The target is a PrcB C-terminal domain-containing protein from an unclassified Microbacterium.

Target sequence: MPFGEAYTFEDIGEAGGPAWKVTIDQPRDMSAEILAAAVEKYGDDESYLAPSRPEAGTTFVGYTGTLERLLDTPMAPGYDLELAVVGSDGNTYNAIAFGVGGPEENIVNIAEMYAPATARFSDVQVVPEGVTAGQVLVTMRNTGERIYFGTPPAS

Starting binder sequence: SPRRWSELRVQFNEVMFELRVLLVKEPDNAGAKEIMAELEAALEDIEPPVGTGVPLDKADLDRLEALLTEAETRFLGR

Backbone model:
Amino acid sequence: MPFGEAYTFEDIGEAGGPAWKVTIDQPRDMSAEILAAAVEKYGDDESYLAPSRPEAGTTFVGYTGTLERLLDTPMAPGYDLELAVVGSDGNTYNAIAFGVGGPEENIVNIAEMYAPATARFSDVQVVPEGVTAGQVLVTMRNTGERIYFGTPPAS
Amino acid sequence: SPRRWSELRVQFNEVMFELRVLLVKEPDNAGAKEIMAELEAALEDIEPPVGTGVPLDKADLDRLEALLTEAETRFLGR
Repeated sequence: MPFGEAYTFEDIGEAGGPAWKVTIDQPRDMSAEILAAAVEKYGDDESYLAPSRPEAGTTFVGYTGTLERLLDTPMAPGYDLELAVVGSDGNTYNAIAFGVGGPEENIVNIAEMYAPATARFSDVQVVPEGVTAGQVLVTMRNTGERIYFGTPPAS
Repeated sequence: SPRRWSELRVQFNEVMFELRVLLVKEPDNAGAKEIMAELEAALEDIEPPVGTGVPLDKADLDRLEALLTEAETRFLGR
């Protein structure tokens, strides 16, 4: 799936059918913008700024996207959808304990949604310096359907 | 229990950030480092299953909640 194009995940069961419409925007190095946002929020308080800087030899790579809930049943999108970054090094990055906020809400923090609700989200991963995100993998947990957004790295 | 999962994940993210801030102020706080590692391990053990439709185990959510409460009371003044 190209970045910026929508994919519709279907769900199973009695209330099955189109469940989530998802877009993923082009990933980027977010290190500077995450730190700038922390400075705006916390000023010069180093105890709050230090966690917003990547550790030496790493960068923050992140992306944004959109969600539309297509079913009338309430569901938390972070429960149904798993997100991962596929780096230019071929590694998958899906750290779940990362507390640094991106420019939008983290998907796991989005409350239950039901049709016709929409939301924006972001995901931020710590990667080795020089690694870029060529793809984002979205998995529908209930069905196991997996969709790669973006282009595989060149061989 | 998707609602409970979402609420615990909000709390988890907030607690982890506050513990990281505490460790900037108190880099030798071994108890805070230990509780962070326990929280990460507990969360990794309970990720929602893929392709099965089986709901998360209540006992796993109870354990995560207990660790979050411990972190808040022992280290974050709550």

All structures and binding outcomes here are computed predictions, not measurements.

Trial 1, R3Q/V21I/E44F, is worth a look because it is predicted to impair binding. In the binder's first helix, Q3 still rests on target E112 and I21 on target S47 and Y48, while F44, in the second helix, makes no lasting contact. Binder S6 loses its hydrogen bond to the target I110 backbone. Removing a positive charge beside a glutamate may also hurt. The starting binder remains the working design.

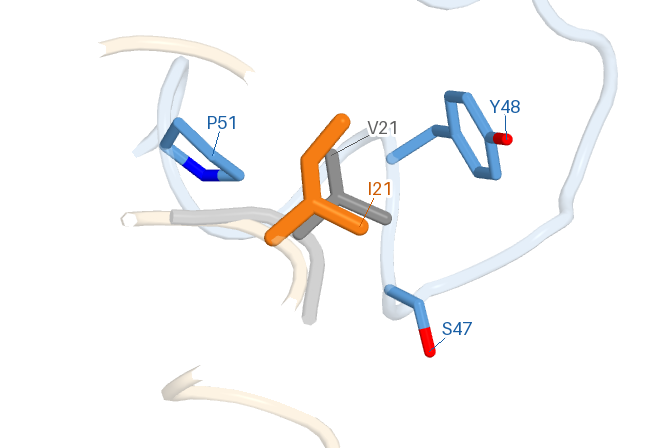
V21I near target S47, Y48 and P51, with the old side chain gray, the new one orange and target residues blue. Each close-up shows one of several predicted models, with close polar atoms joined by dashes; the text counts only contacts that most of the models share.

With R3H/R20W/V24T introduced in trial 2, predicted affinity falls. Binder H3 stays against target E112. W20 lies on target P51 but lacks the arginine's hydrogen bond to that backbone. Valine 24 touched target S47, A50 and P51, whereas the more polar threonine keeps only S47. The S6 bond also disappears, so several losses may add up.

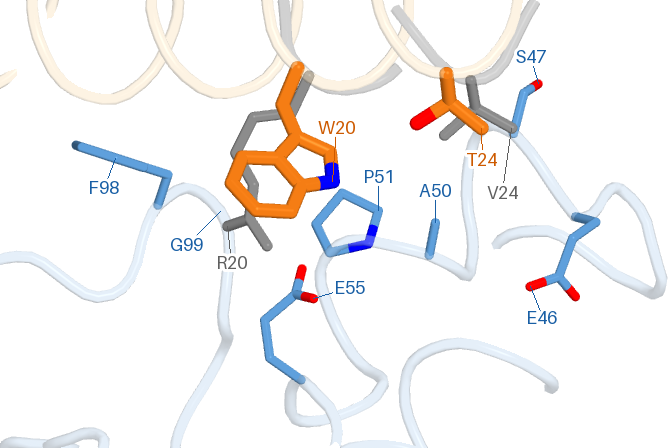
R20W/V24T near target S47, A50 and P51.

In trial 3 the binder is modified through F12Q/F17N, and its computed affinity falls. The variant cannot be placed on the target with confidence. Both substitutions exchange a first-helix ring for an amide. Binder F12 had no stable contact, but F17 lay against target Y42, Y48 and P51, making the loss of that nonpolar packing the likelier cause.

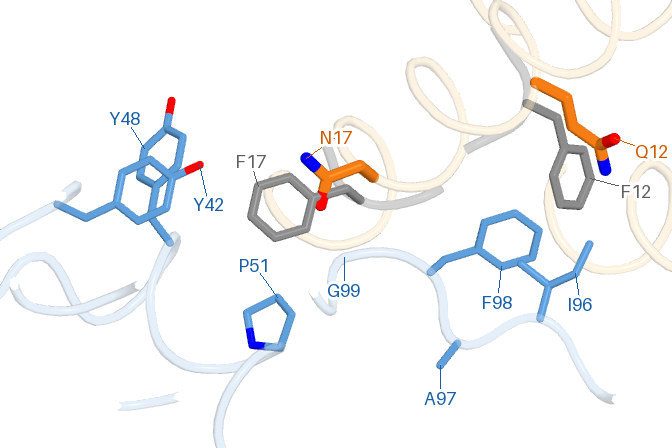
F17N/F12Q near target Y42, Y48, P51 and F98.

For trial 4, our model suggests that P2A/M16N/L56F has little effect on recognition of the target. Binder A2 covers target M75 and Y79 as proline did, and loop residue F56 replaces leucine against Y79. N16 only grazes target A97, F98 and G99. The S6 hydrogen bond is lost here too, so its absence need not be costly. The working design is unchanged.

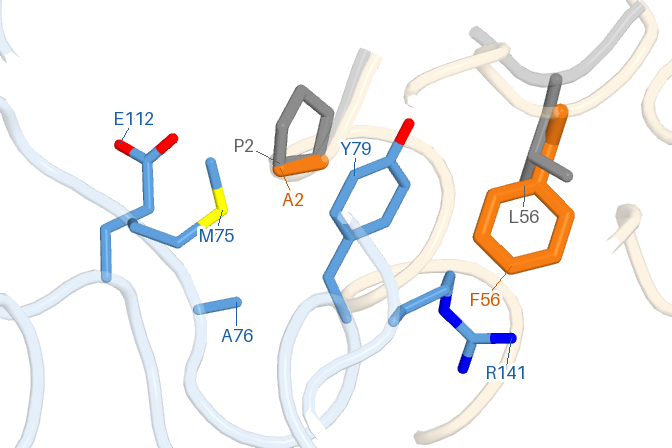
P2A/L56F near target M75 and Y79.

Trial 5, Q11R/V21P, deserves a look because it impairs modelled binding. Binder position 11 has no lasting contact either way, and P21 still meets target S47 and Y48. Proline cannot donate a backbone hydrogen bond, however, and may distort the first helix. Elsewhere, binder L43 leaves target I96.

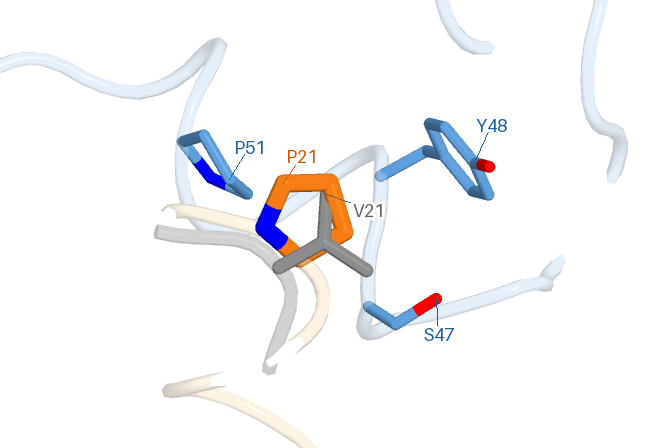
V21P near target S47, Y48 and P51.

With P2D/F12M/V54F introduced in trial 6, expected affinity drops. Binder M12 reaches target F98, loop residue F54 settles on target Y79 and R141, and binder R9 and N13 gain hydrogen bonds to the target backbone. But D2 loses target M75, and the S6 bond and L43 packing vanish. Since alanine was tolerated at position 2, a charge may be unwelcome on this nonpolar patch.

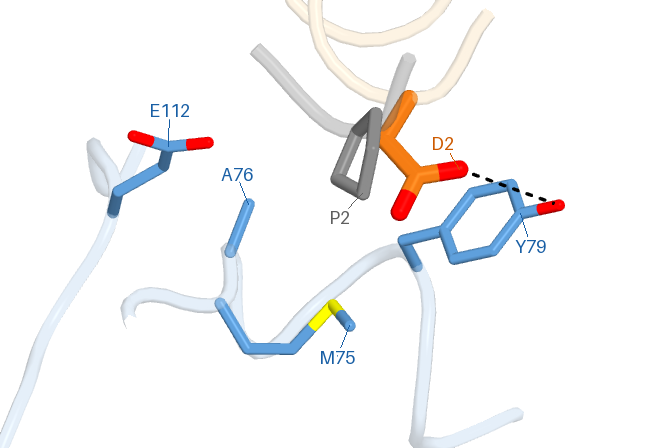
P2D near target M75 and Y79.

Trial 7 modifies the binder through S6Y/V24Q/L43W, and predicted affinity declines. Binder Y6 spreads over target A76, N109, I110 and A111, hydrogen bonding to the backbone of N109 instead of I110. Q24 and W43 keep their predecessors' partners. Binder R9 gains a bond to the target G78 backbone, while N13 loses its bond to target N109. The larger side chains may fit awkwardly, but the contacts single out no cause.

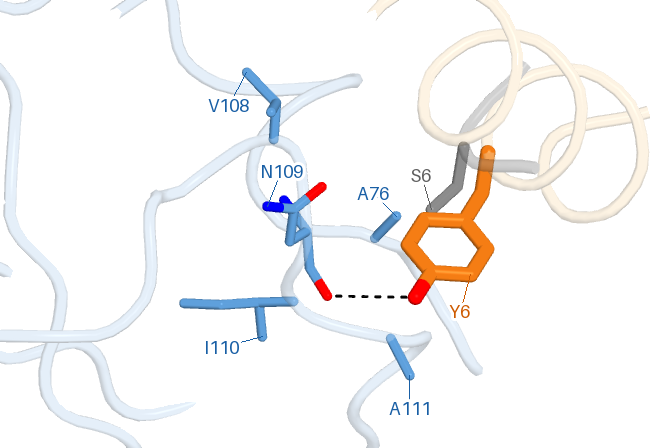
S6Y near target A76, N109, I110 and A111.

In trial 8, our model suggests that F12Y/N13D leaves recognition about the same. Binder Y12 gains packing on target F98, while binder L43 comes off target I96. D13 retains the hydrogen bond to target N109, plausibly because aspartate, like asparagine, can accept one from an amide. Neither substitution is kept.

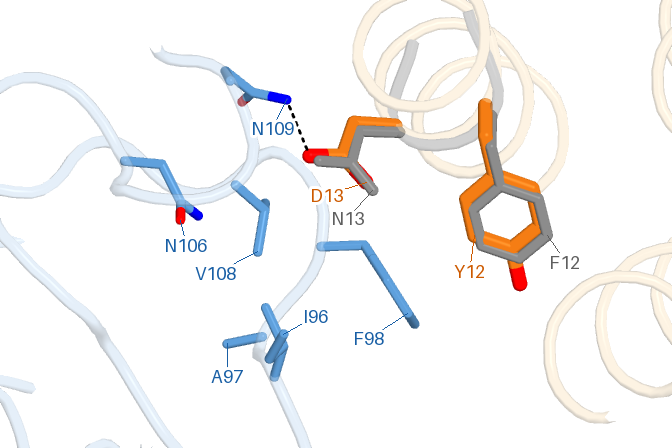
N13D/F12Y near target F98 and N109.

Trial 9, N13T/E47M, is worth a look because it hardly moves predicted binding. The shorter binder T13 loses the bond to target N109, while M47, in the second helix, finds target Y79 and R141. Binder W5 gains target G78, but L43 and P48 lose packing on target I96 and R141, respectively. Gains and losses may cancel, and the starting binder stays.

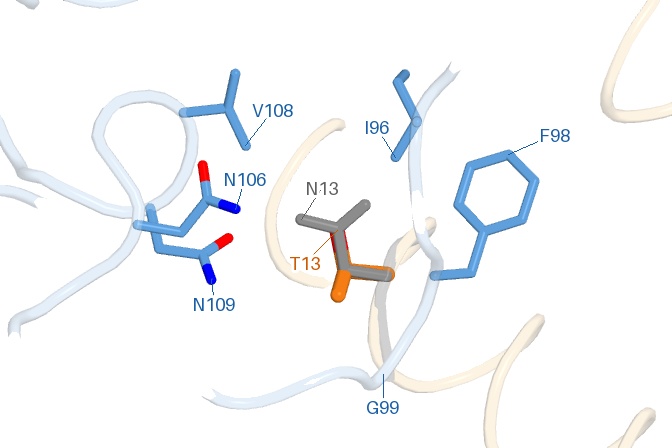
N13T near target G99 and N109.

With F17W/V21L/G51A introduced in trial 10, computed affinity falls sharply. No reliable binding arrangement emerges. Binder F17 and V21, one helical turn apart, shared target Y48, and enlarging both could crowd that surface. Loop residue G51 made a backbone hydrogen bond with target R141, which might depend on glycine's flexibility.

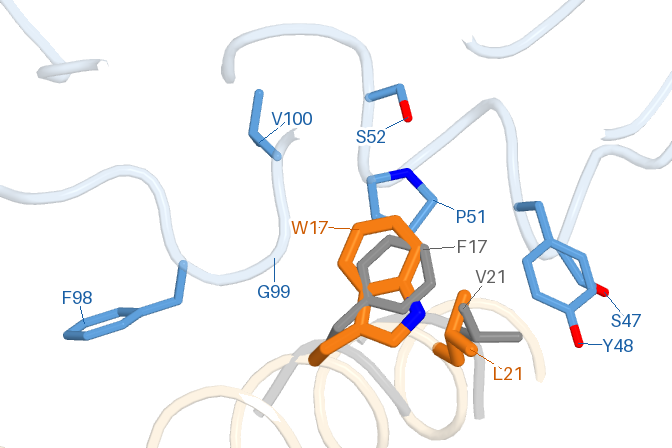
F17W/V21L near target S47, Y48 and P51.

In trial 11 the binder is modified through E40P/L56K, and its predicted affinity rises. Neither glutamate nor proline at position 40, in the second helix, holds a target contact, and K56 merely brushes target Y79, where leucine packed. Elsewhere, binder W5 gains target G78 and V108, N13 switches its hydrogen bond from target N109 to the G99 backbone, and L43 loses its packing on target I96. The benefit may be indirect, through a small resettling of the helices. This becomes the working design.

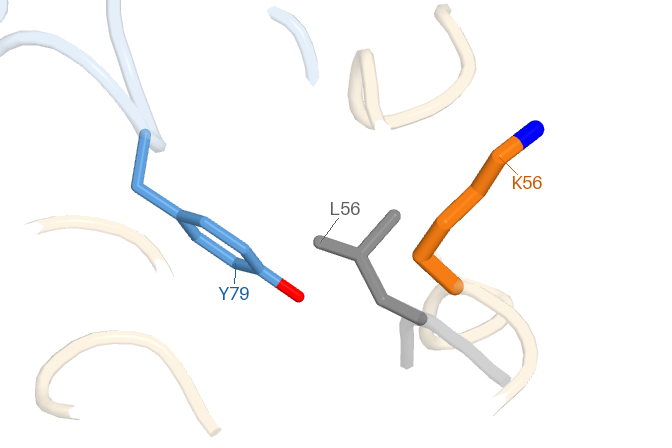
L56K near target Y79.

For trial 12, our model suggests that R3Y/F12Y greatly hinders recognition. Binder Y3 hydrogen bonds to target E112, but the binder shifts: Y12 moves from target F98 to A97, P2 leaves target M75 and Y79, and W5 leaves target V108. F12Y was tolerated in trial 8, so suspicion falls on R3Y, although the background differs. One new bond evidently need not offset a displaced helix end.

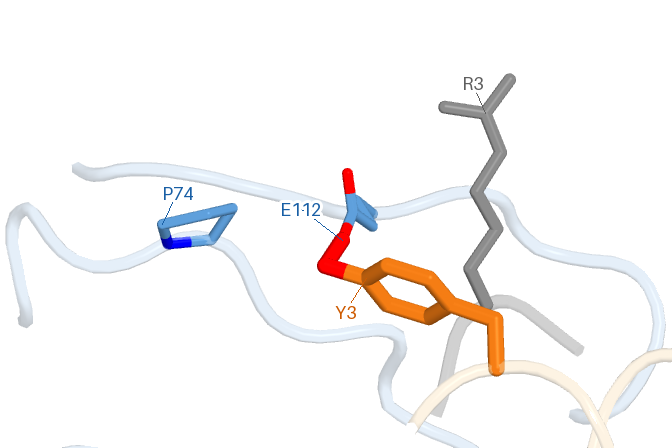
R3Y near target P74 and E112.

Trial 13, V10I/F17W/V21T, merits a look because it severely impairs modelled binding. The variant has no dependable placement on the target. Binder V10 had rested on target N109, V21 on S47 and Y48, and F17 on Y42, Y48, P51 and G99. F17W has now failed beside two different residues at position 21, suggesting that tryptophan is too bulky here, though it is never tested alone.

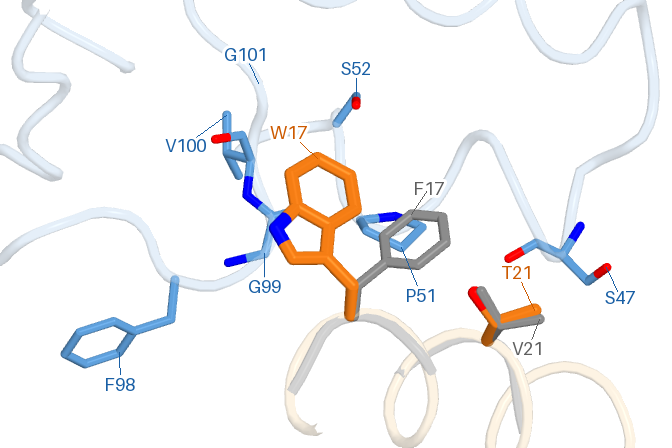
F17W/V21T laid onto the earlier design's pose, near target S47, P51 and G99.

With S6Q/E44I/L64F introduced in trial 14, predicted affinity rises. Serine 6 bonded to the target I110 backbone. The longer glutamine packs on target A76 and I110 and hydrogen bonds to the backbone of V108 and N109. Binder N13 returns from target G99 to N109, while L43 and V50 lose target F98 and T139, respectively. A flexible amide seems well suited to this backbone, but I44 and third-helix F64, neither in stable contact with the target, could contribute through the fold. All three substitutions join the working design.

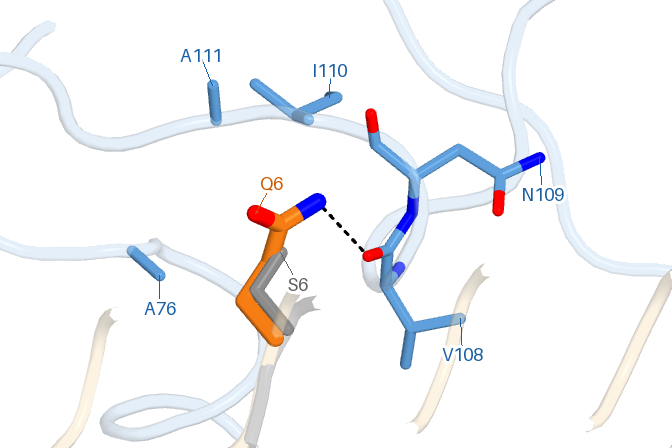
S6Q near target A76, V108, N109 and I110.

Trial 15 modifies the binder through R3K/K25R/L43F, and expected affinity falls. Lysine 25 only packed on target S47, whereas arginine adds a hydrogen bond to it, packing on target Y48 and a salt bridge with target D45. K3 stays on target E112, and F43 loses leucine's faint contact with target I96. Binder R9 gains I96, but W5 leaves target V108 and N13 loses its N109 bond. Those losses may outweigh a salt bridge that probably competes with water.

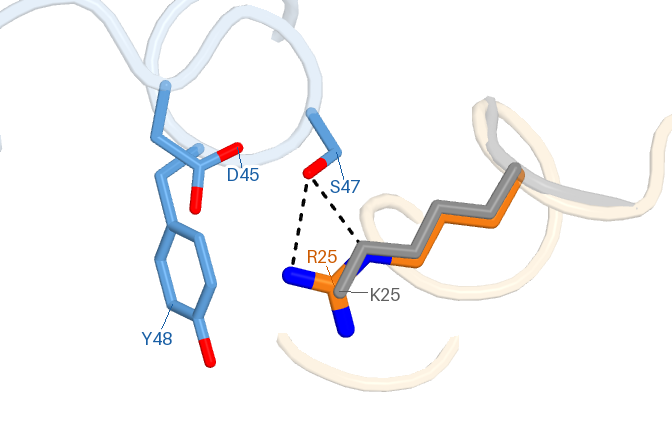
K25R near target D45, S47 and Y48.

In trial 16, our model suggests that P40E/P49R/K56L enhances recognition. Binder E40 now packs on target A97 and L56 returns to target Y79, while R49, at the end of the second helix, gives up proline's slight contact with target R141. Binder R9 bonds to the target I96 backbone, and F12 and V24 gain target A97 and A50, respectively. W5 loses target G78 and V108, and Q6 its V108 bond. Two of these substitutions undo trial 11, so the preferences at 40 and 56 may depend on context, or P49R may supply the gain. This becomes the working design.

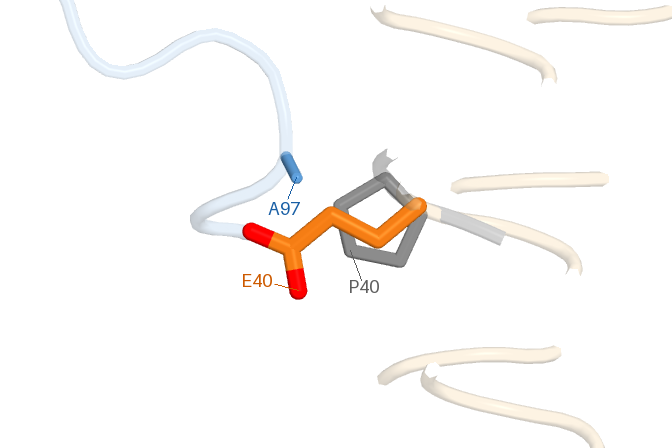
P40E near target A97.

That design is the best overall. It differs from the start by S6Q/E44I/P49R/L64F and is predicted to bind far better, with a confidently modelled interface.

Final binder sequence: SPRRWQELRVQFNEVMFELRVLLVKEPDNAGAKEIMAELEAALIDIEPRVGTGVPLDKADLDRFEALLTEAETRFLGR

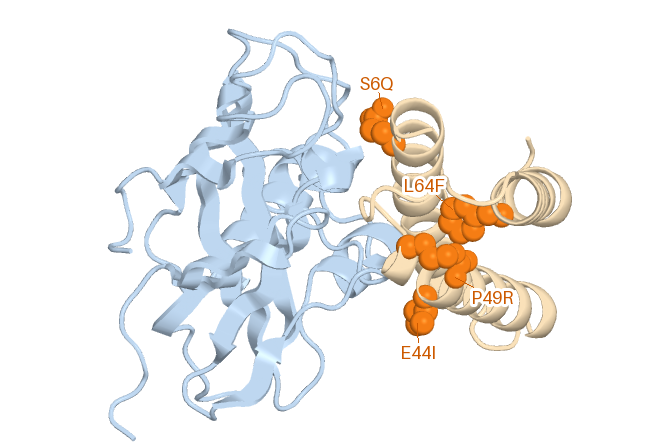
The final complex, with the target pale blue, the binder pale orange and side chains that differ from the start as orange spheres.

The predictions favor a binder whose first helix carries most of the interface. At one end, they favor a small nonpolar residue at 2 against target M75 and Y79, arginine at 3 pairing with target E112, and glutamine at 6 reaching the target N109 backbone. In the middle, binder R9 bonds to the target I96 backbone, and V10 and N13 meet target N109, with aspartate or threonine tolerated at 13. Farther along, they favor phenylalanine at 17 against target Y42 and Y48, arginine at 20 on target P51, and compact valines at 21 and 24 over target S47, Y48, A50 and P51.

The second helix and loop add support: binder L43 on target I96 and A97, E47 in a salt bridge with target R141 despite nearby target E82, G51 bonding to the target N142 backbone, and V50 and L56 on target Y79.

The predictions disfavor designs that replace F17 or V21, put aspartate at 2, exchange R3 or place an aromatic ring at 43, although each of these changes came with others. Above all, they favor keeping the whole first helix seated over adding local contacts at its expense.